Nanobody design against an ArsR family regulator

The target is a DNA-binding transcriptional regulator of the ArsR family, from the Brucella/Ochrobactrum group.

Target sequence: MNENDTFRALADPTRRMIFEKLASGSMNASALREGMEISQPAMSQHLAVLRGAGLVREEREGRFVNYEVDPHGLTLIANWLAKYRAYWPERIDALKTLLKDMDQ

Starting nanobody, numbered sequentially along the chain: QVQLVESGGGLVQAGGSLRLSCGASGTDFLIIWMGWYRQASGKQRELVASIALFGSTDYADSVKGRFTISRDNAKNTVYLQMNSLKPEDTAVYYCKARVLQRGRLYDYWGQGTQVTVSS

Predicted starting complex, target first:
Amino acid sequence: MNENDTFRALADPTRRMIFEKLASGSMNASALREGMEISQPAMSQHLAVLRGAGLVREEREGRFVNYEVDPHGLTLIANWLAKYRAYWPERIDALKTLLKDMDQ
Amino acid sequence: QVQLVESGGGLVQAGGSLRLSCGASGTDFLIIWMGWYRQASGKQRELVASIALFGSTDYADSVKGRFTISRDNAKNTVYLQMNSLKPEDTAVYYCKARVLQRGRLYDYWGQGTQVTVSS
Repeated sequence: MNENDTFRALADPTRRMIFEKLASGSMNASALREGMEISQPAMSQHLAVLRGAGLVREEREGRFVNYEVDPHGLTLIANWLAKYRAYWPERIDALKTLLKDMDQ
Repeated sequence: QVQLVESGGGLVQAGGSLRLSCGASGTDFLIIWMGWYRQASGKQRELVASIALFGSTDYADSVKGRFTISRDNAKNTVYLQMNSLKPEDTAVYYCKARVLQRGRLYDYWGQGTQVTVSS
């Protein structure tokens, strides 16, 4: 898994929304689907992609599965951003603005 | 360690505005989520507004349309613009940040800033 895989996983607006929901804390798949117009199978597919990219992980509590942000994939992104911060601070802000606009 | 410092609280008349700031300082951290909470006397702390890494925002129903959260990435600072303030908005306001630091996620809280809205 590398930063290309993590960026690819986050290129999809639905997967960015799922990740942003989990940024505040863990939740189950039903809670994630609240306010989203996607099916349970589609959510499962998105979560599988996010897990494969190291951005989301499962935590089992008995019969229940919770999802949370996985710091592994985020560390790859953070290291990539830190590498360029001193050279292009405006480009980092532009990237975040672009990803926010892609959320539309 | 990351430190969060709130500022911008104070006394304001109903219908007025305030802008709260939460500055984050420390080394080698990435903020993935920031939220403003408030706690009125004798009540539980409640989430008021939040902003995540890619800019998604969320608001409590009681403040929608009146409060706006924003972020200045260059300053590692989050703002809460509070318009059309009501006495019910009187509370201590706290910022919370979830950060990635050395491969782990940590939660940090500020010390709080008092907002008092007089009728």

All structures and binding effects described here are computational predictions and would need testing by experiment.

The first step combines L30F in CDR1 with S56M in CDR2, and predicted affinity increases. Binder L30 touches target A78, while the larger F30 also reaches L81 and W88. Binder M56 gives up the serine's side-chain hydrogen bond to target E20, but keeps the backbone bond and lies against both E20 and K21. Both substitutions plausibly bury more nonpolar surface, although they arrive together and the pose shifts, so neither can take the credit alone. This variant becomes the current lead.

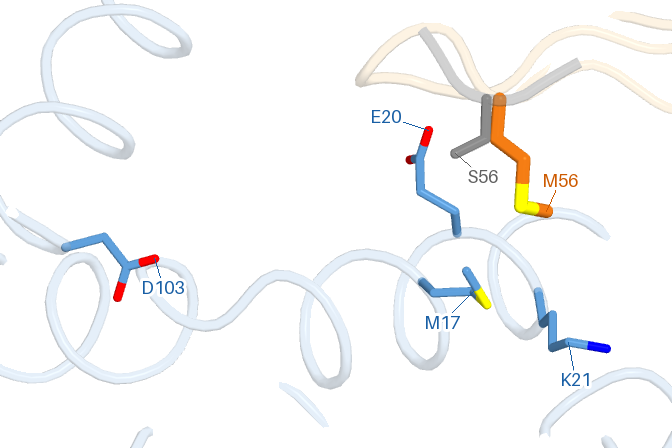
S56M near target M17, E20, K21 and D103, with the old side chain in gray, the new one in orange and target residues in blue. In every panel, a dashed line is a polar contact in that particular model; the text counts only contacts that most of the models share.

The next step, F30L with A52N, is predicted to be severely damaging. The model finds no reliable placement for the nanobody, so the new contacts are unknown. In the current lead, F30 covers target A78, L81 and W88, and binder A52 sits against target E20. Since the starting design docks with leucine at 30, suspicion falls on the asparagine, which may be too large or too polar for the space beside E20. Both substitutions are discarded.

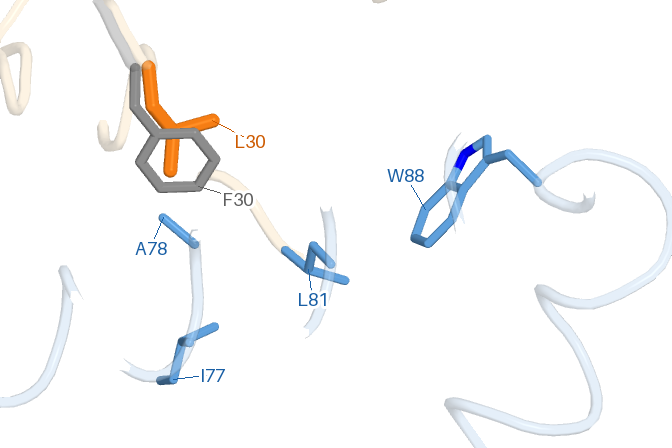
F30L beside target I77, A78, L81 and W88.

With L53N and F54Q in CDR2, predicted affinity decreases sharply, and again no dependable complex emerges. Binder L53 and F54 both make backbone hydrogen bonds to target E20, and the F54 ring rests among L10, F19, E20, L95 and L99. Polar amides are probably a poor match for such a largely hydrophobic site, though the pair does not reveal which substitution costs more.

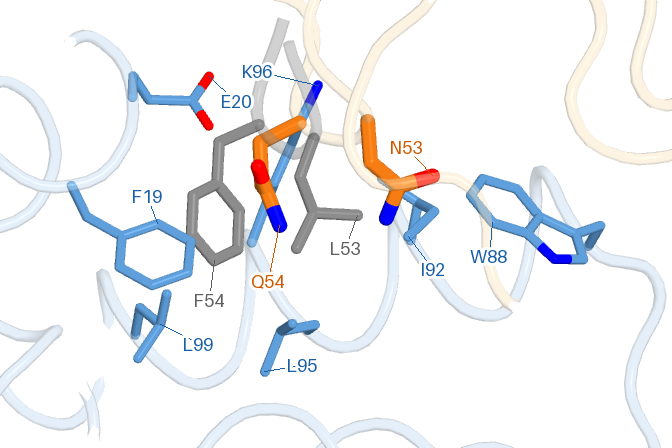
F54Q and L53N, laid onto the earlier design's pose, with target F19, E20, W88, I92, L95, K96 and L99.

L105F, alone in CDR3, is predicted to be damaging. Binder L105 contacts target V69 and P71, and the phenylalanine keeps both and adds L74. Elsewhere, binder F54 gains target R16 while F30 loses W88. The contacts do not clearly explain the decrease, but they show that reaching more of the target need not improve a design. Leucine stays.

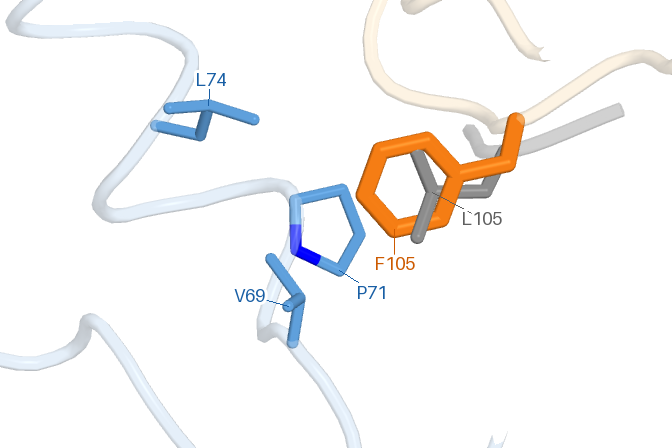
L105F beside target V69, P71 and L74.

Pairing F54M with G103E is predicted to be tolerated, with no clear change in affinity. Binder M54 retains target F19 and E20, including the backbone hydrogen bond, and trades L10, L95 and L99 for R16. In CDR3, G103 only grazes target P71 and T75, whereas E103 settles against T75. Binder F30 also loses W88. A flexible hydrophobic side chain seems able to stand in for the ring at 54, unless the glutamate is masking a cost. The current lead is unchanged.

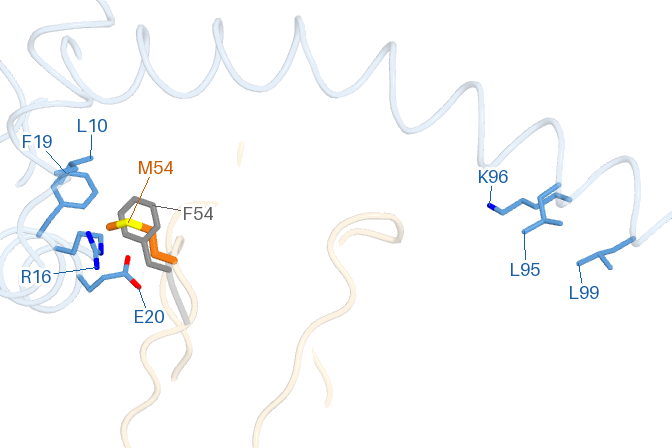
F54M among target L10, R16, F19, E20, L95, K96 and L99.

Predicted affinity falls steeply with F54H and G55R, which leave the binding mode unresolved. Histidine keeps a ring at binder position 54 but brings polar nitrogens to the site around target L10 and F19. Binder G55 makes a backbone hydrogen bond to target E20, and a bulky arginine may disturb the loop shape that permits it, despite a charge that complements the glutamate. Either effect could be responsible, and neither substitution is kept.

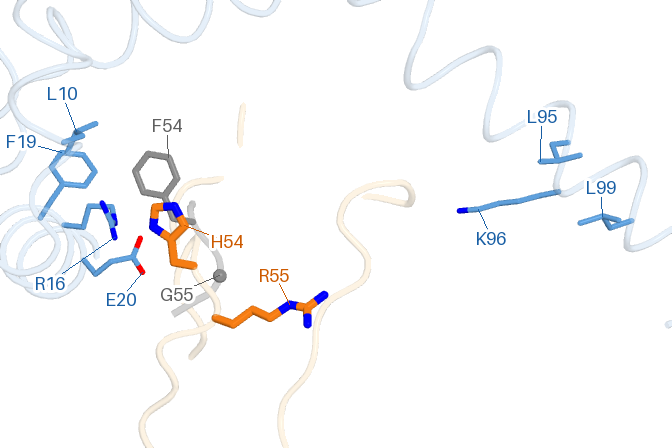
F54H and G55R with target L10, R16, F19, E20, L95, K96 and L99.

D107Y in CDR3 is predicted to be advantageous. The aspartate has no lasting contact with the target, while the tyrosine hydrogen-bonds to the backbone of target S24. Binder R98 also gains a hydrogen bond to the backbone of target L22, although F30 loses W88 and L105 loses V69. The longer side chain can reach the target's loop, and removing a nearby negative charge may free R98 to engage the target. The benefit belongs to this single substitution, and the variant becomes the current lead, carrying F30, M56 and Y107.

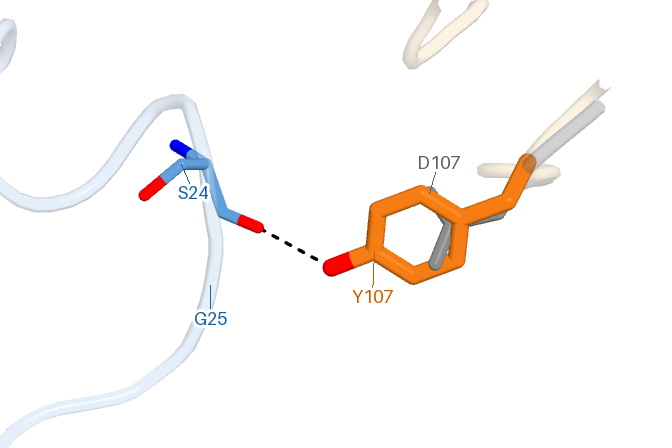
D107Y next to target S24 and G25.

The step that introduces A52F and R98E brings a large decrease in predicted affinity, with no trustworthy docking. In the current lead, binder R98 hydrogen-bonds to the backbone of target L22 and A23 and leans on S24. Glutamate cannot donate hydrogen bonds to backbone carbonyls as arginine does. Phenylalanine at 52 also puts a large ring where only a methyl group meets target E20, so there are two plausible causes.

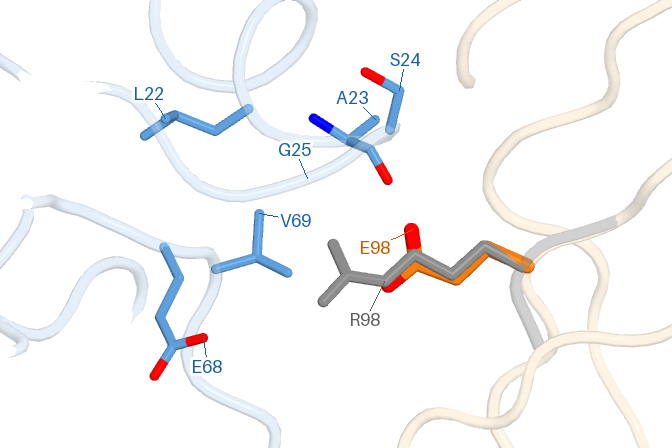
R98E, laid onto the earlier design's pose, with target L22, A23, S24, G25, E68 and V69.

Predicted affinity decreases with W33L in CDR1. Leucine touches the same target residues as tryptophan, A23 and S24, but binder R98 loses its packing against S24. New contacts from binder F54 to target R16 and from L105 to V69 do not make up the difference. The broad indole probably covers these small residues more fully and may help position R98. Tryptophan is retained.

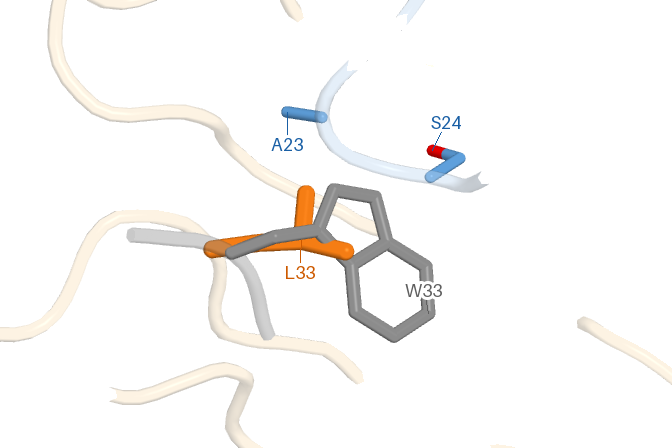
W33L against target A23 and S24.

D28G in CDR1 together with Q101L in CDR3 is predicted to be tolerated, leaving affinity about level. Neither binder position makes sustained contact with the target before or after, which fits the lack of effect. The pair is not carried forward.

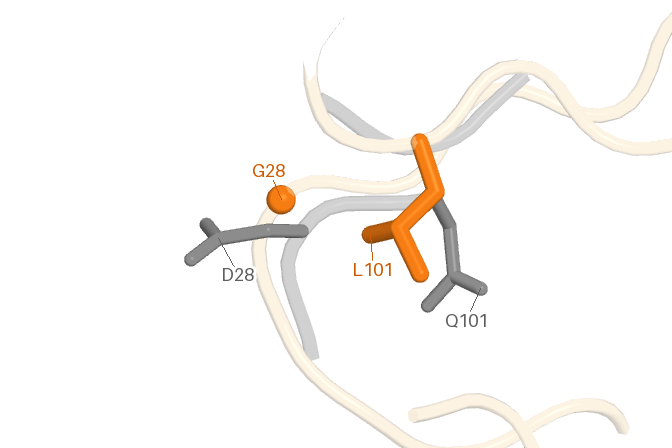
D28G and Q101L, with no target residue close enough to be drawn.

On its own, Q101L is likewise predicted to be neutral. Binder F30 picks up target I77, but position 101 remains out of contact. Extra hydrophobicity appears to offer nothing when the side chain has no target surface to cover, and glutamine stays.

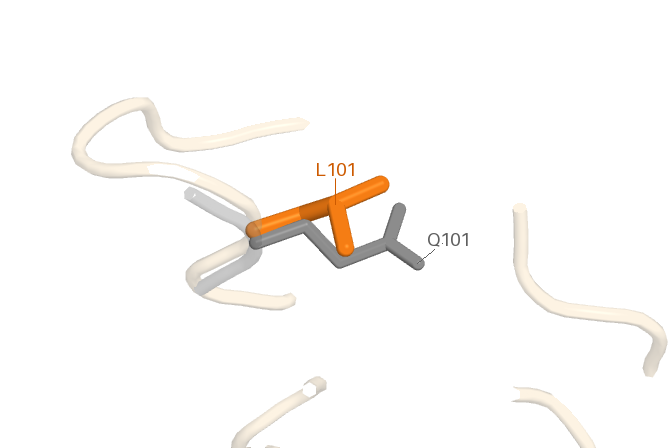
Q101L, with no target residue near enough to show.

T57I in CDR2 leaves predicted affinity essentially unchanged. Although it directly follows binder M56, neither threonine nor isoleucine engages the target consistently. The stretch of this loop that grips target E20 appears to end at 56, and the current lead stands.

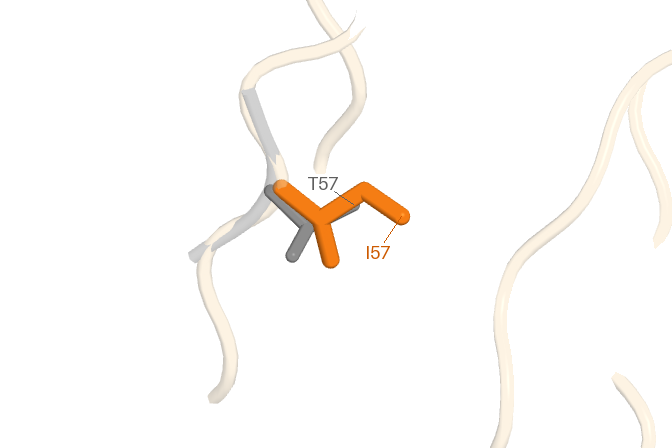
T57I, with no target residue within drawing range.

Combining I32S and F54V is predicted to be highly damaging, and the complex can no longer be modelled with confidence. Binder I32 in CDR1 bridges target A23 and L74, while F54 contacts L10, F19 and E20. Serine removes most of the nonpolar surface at the first site. Valine is hydrophobic, but short and branched close to the backbone, so it may not reach far enough into the second. Their separate costs are unknown.

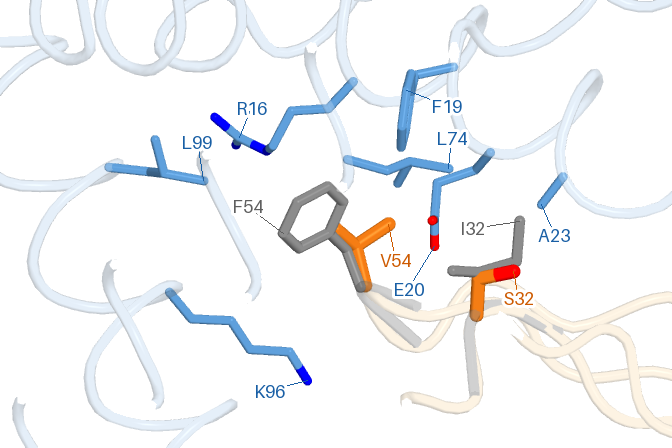
F54V and I32S, laid onto the earlier design's pose, with target R16, F19, E20, A23, L74, K96 and L99.

I32R with Y107R also lowers predicted affinity greatly and yields no credible placement. Arginine at binder position 32 would bring a charge to the nonpolar surface of target A23 and L74. Arginine at 107 replaces the tyrosine that bonds to the S24 backbone and may repel binder R98. Two different polar replacements of I32 have now coincided with large predicted losses, suggesting a need for hydrophobicity there, though neither is tested alone.

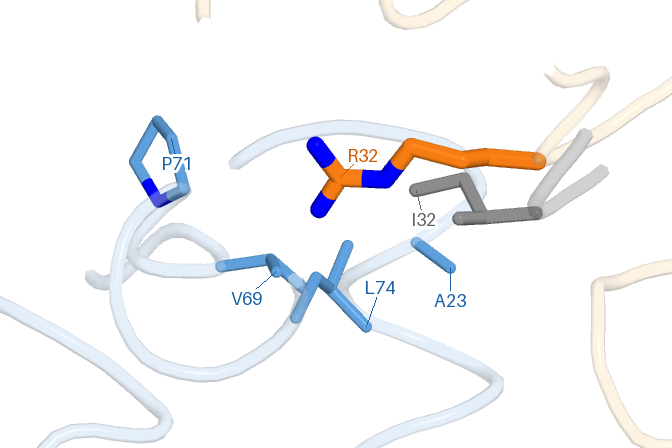
I32R near target A23, V69, P71 and L74.

F54L with Y107S is predicted to be tolerated, with affinity close to that of the current lead. Binder L54 keeps its packing and backbone hydrogen bond with target E20, and exchanges L10 and F19 for R16, L95 and L99. Binder S107 no longer reaches S24, while F30 regains target W88. Changes in packing may offset the lost hydrogen bond, or part of the predicted benefit of D107Y may come simply from removing the aspartate. This step cannot distinguish the two, and the current lead is kept.

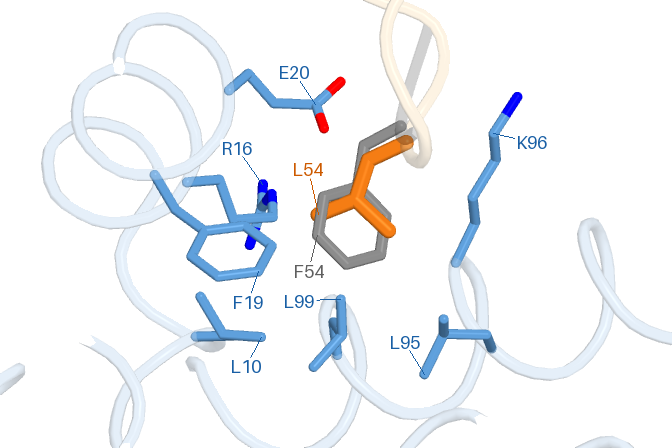
F54L among target L10, R16, F19, E20, L95, K96 and L99.

A large drop in predicted affinity follows W33Q and A52Y, with no well-defined complex to inspect. Glutamine removes the binder's aromatic cover over target A23 and S24, and tyrosine probably crowds target E20. This agrees with the earlier result for W33L and with the other enlargements of A52, although each of those enlargements comes with a second substitution.

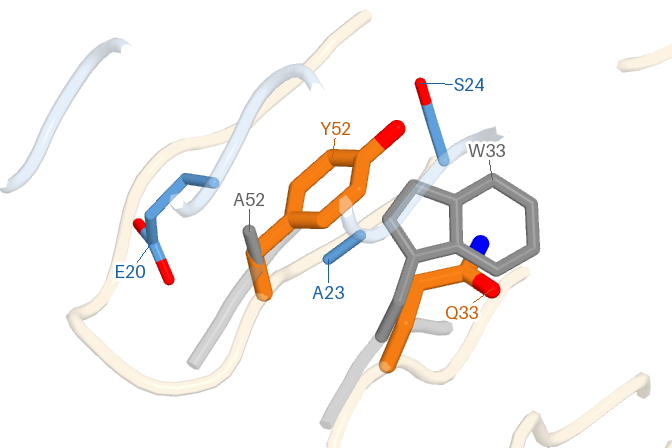
A52Y and W33Q with target E20, A23 and S24.

G55D with R98Y is predicted to be strongly damaging, and the nanobody's position is again uncertain. Aspartate puts a negative charge beside target E20, and like the earlier arginine it adds a side chain where the loop may need glycine. Tyrosine at 98 is unlikely to reproduce the arginine's hydrogen bonds to the backbone of target L22 and A23. The loss cannot be assigned to either alone, and both are discarded.

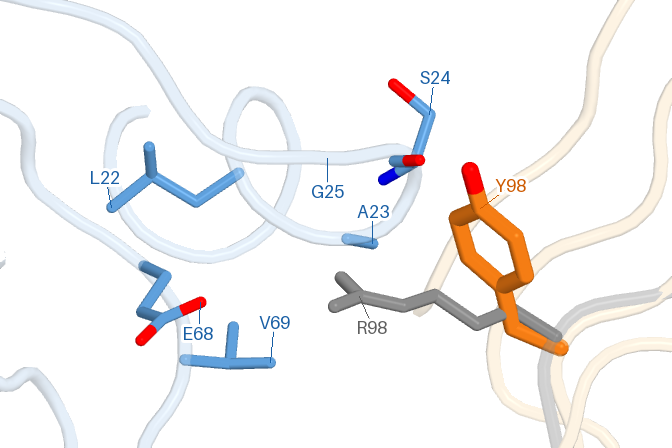
R98Y, laid onto the earlier design's pose, with target L22, A23, S24, G25, E68 and V69.

The best design overall carries L30F, S56M and D107Y. Its predicted affinity is far higher than that of the starting nanobody, and its interface is modelled with moderate confidence.

Final sequence: QVQLVESGGGLVQAGGSLRLSCGASGTDFFIIWMGWYRQASGKQRELVASIALFGMTDYADSVKGRFTISRDNAKNTVYLQMNSLKPEDTAVYYCKARVLQRGRLYYYWGQGTQVTVSS

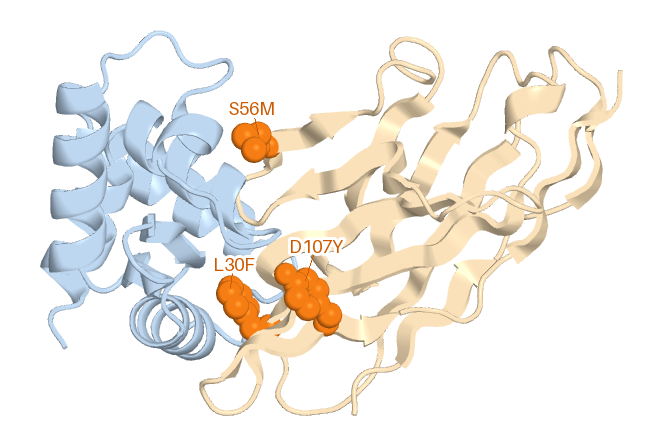
The whole final complex, with the target in pale blue, the binder in pale orange and the side chains that differ from the start as orange spheres.

The predictions favor a binder whose CDR2 backbone, from L53 through M56, hydrogen-bonds to target E20. They point to a small alanine at 52, glycine at 55, and methionine at 56 lying along target E20 and K21. Position 54 appears to need a hydrophobic side chain with enough reach: phenylalanine meets target L10 and F19, and methionine and leucine are tolerated in the pairs tried.

Along the target's other contact surfaces, the predictions favor nonpolar cover from binder F30 on A78 and L81, I32 on A23 and L74, and W33 on A23 and S24. Binder L100, which is never varied, covers target P71, L74 and T75, with L105 alongside on P71 and L74. The target backbone from L22 to S24 is best served by hydrogen-bonding partners, arginine at binder position 98 and tyrosine at 107, although the tyrosine may be replaceable.

The clearest substitutions to avoid are W33L and L105F, each predicted to be damaging on its own. Paired substitutions also argue, less directly, against enlarging A52 or G55, replacing R98, making 32 or 54 polar, and shortening 54 to valine. Binder positions 28, 57 and 101 stay clear of the target, and the substitutions tried there offer no predicted gain.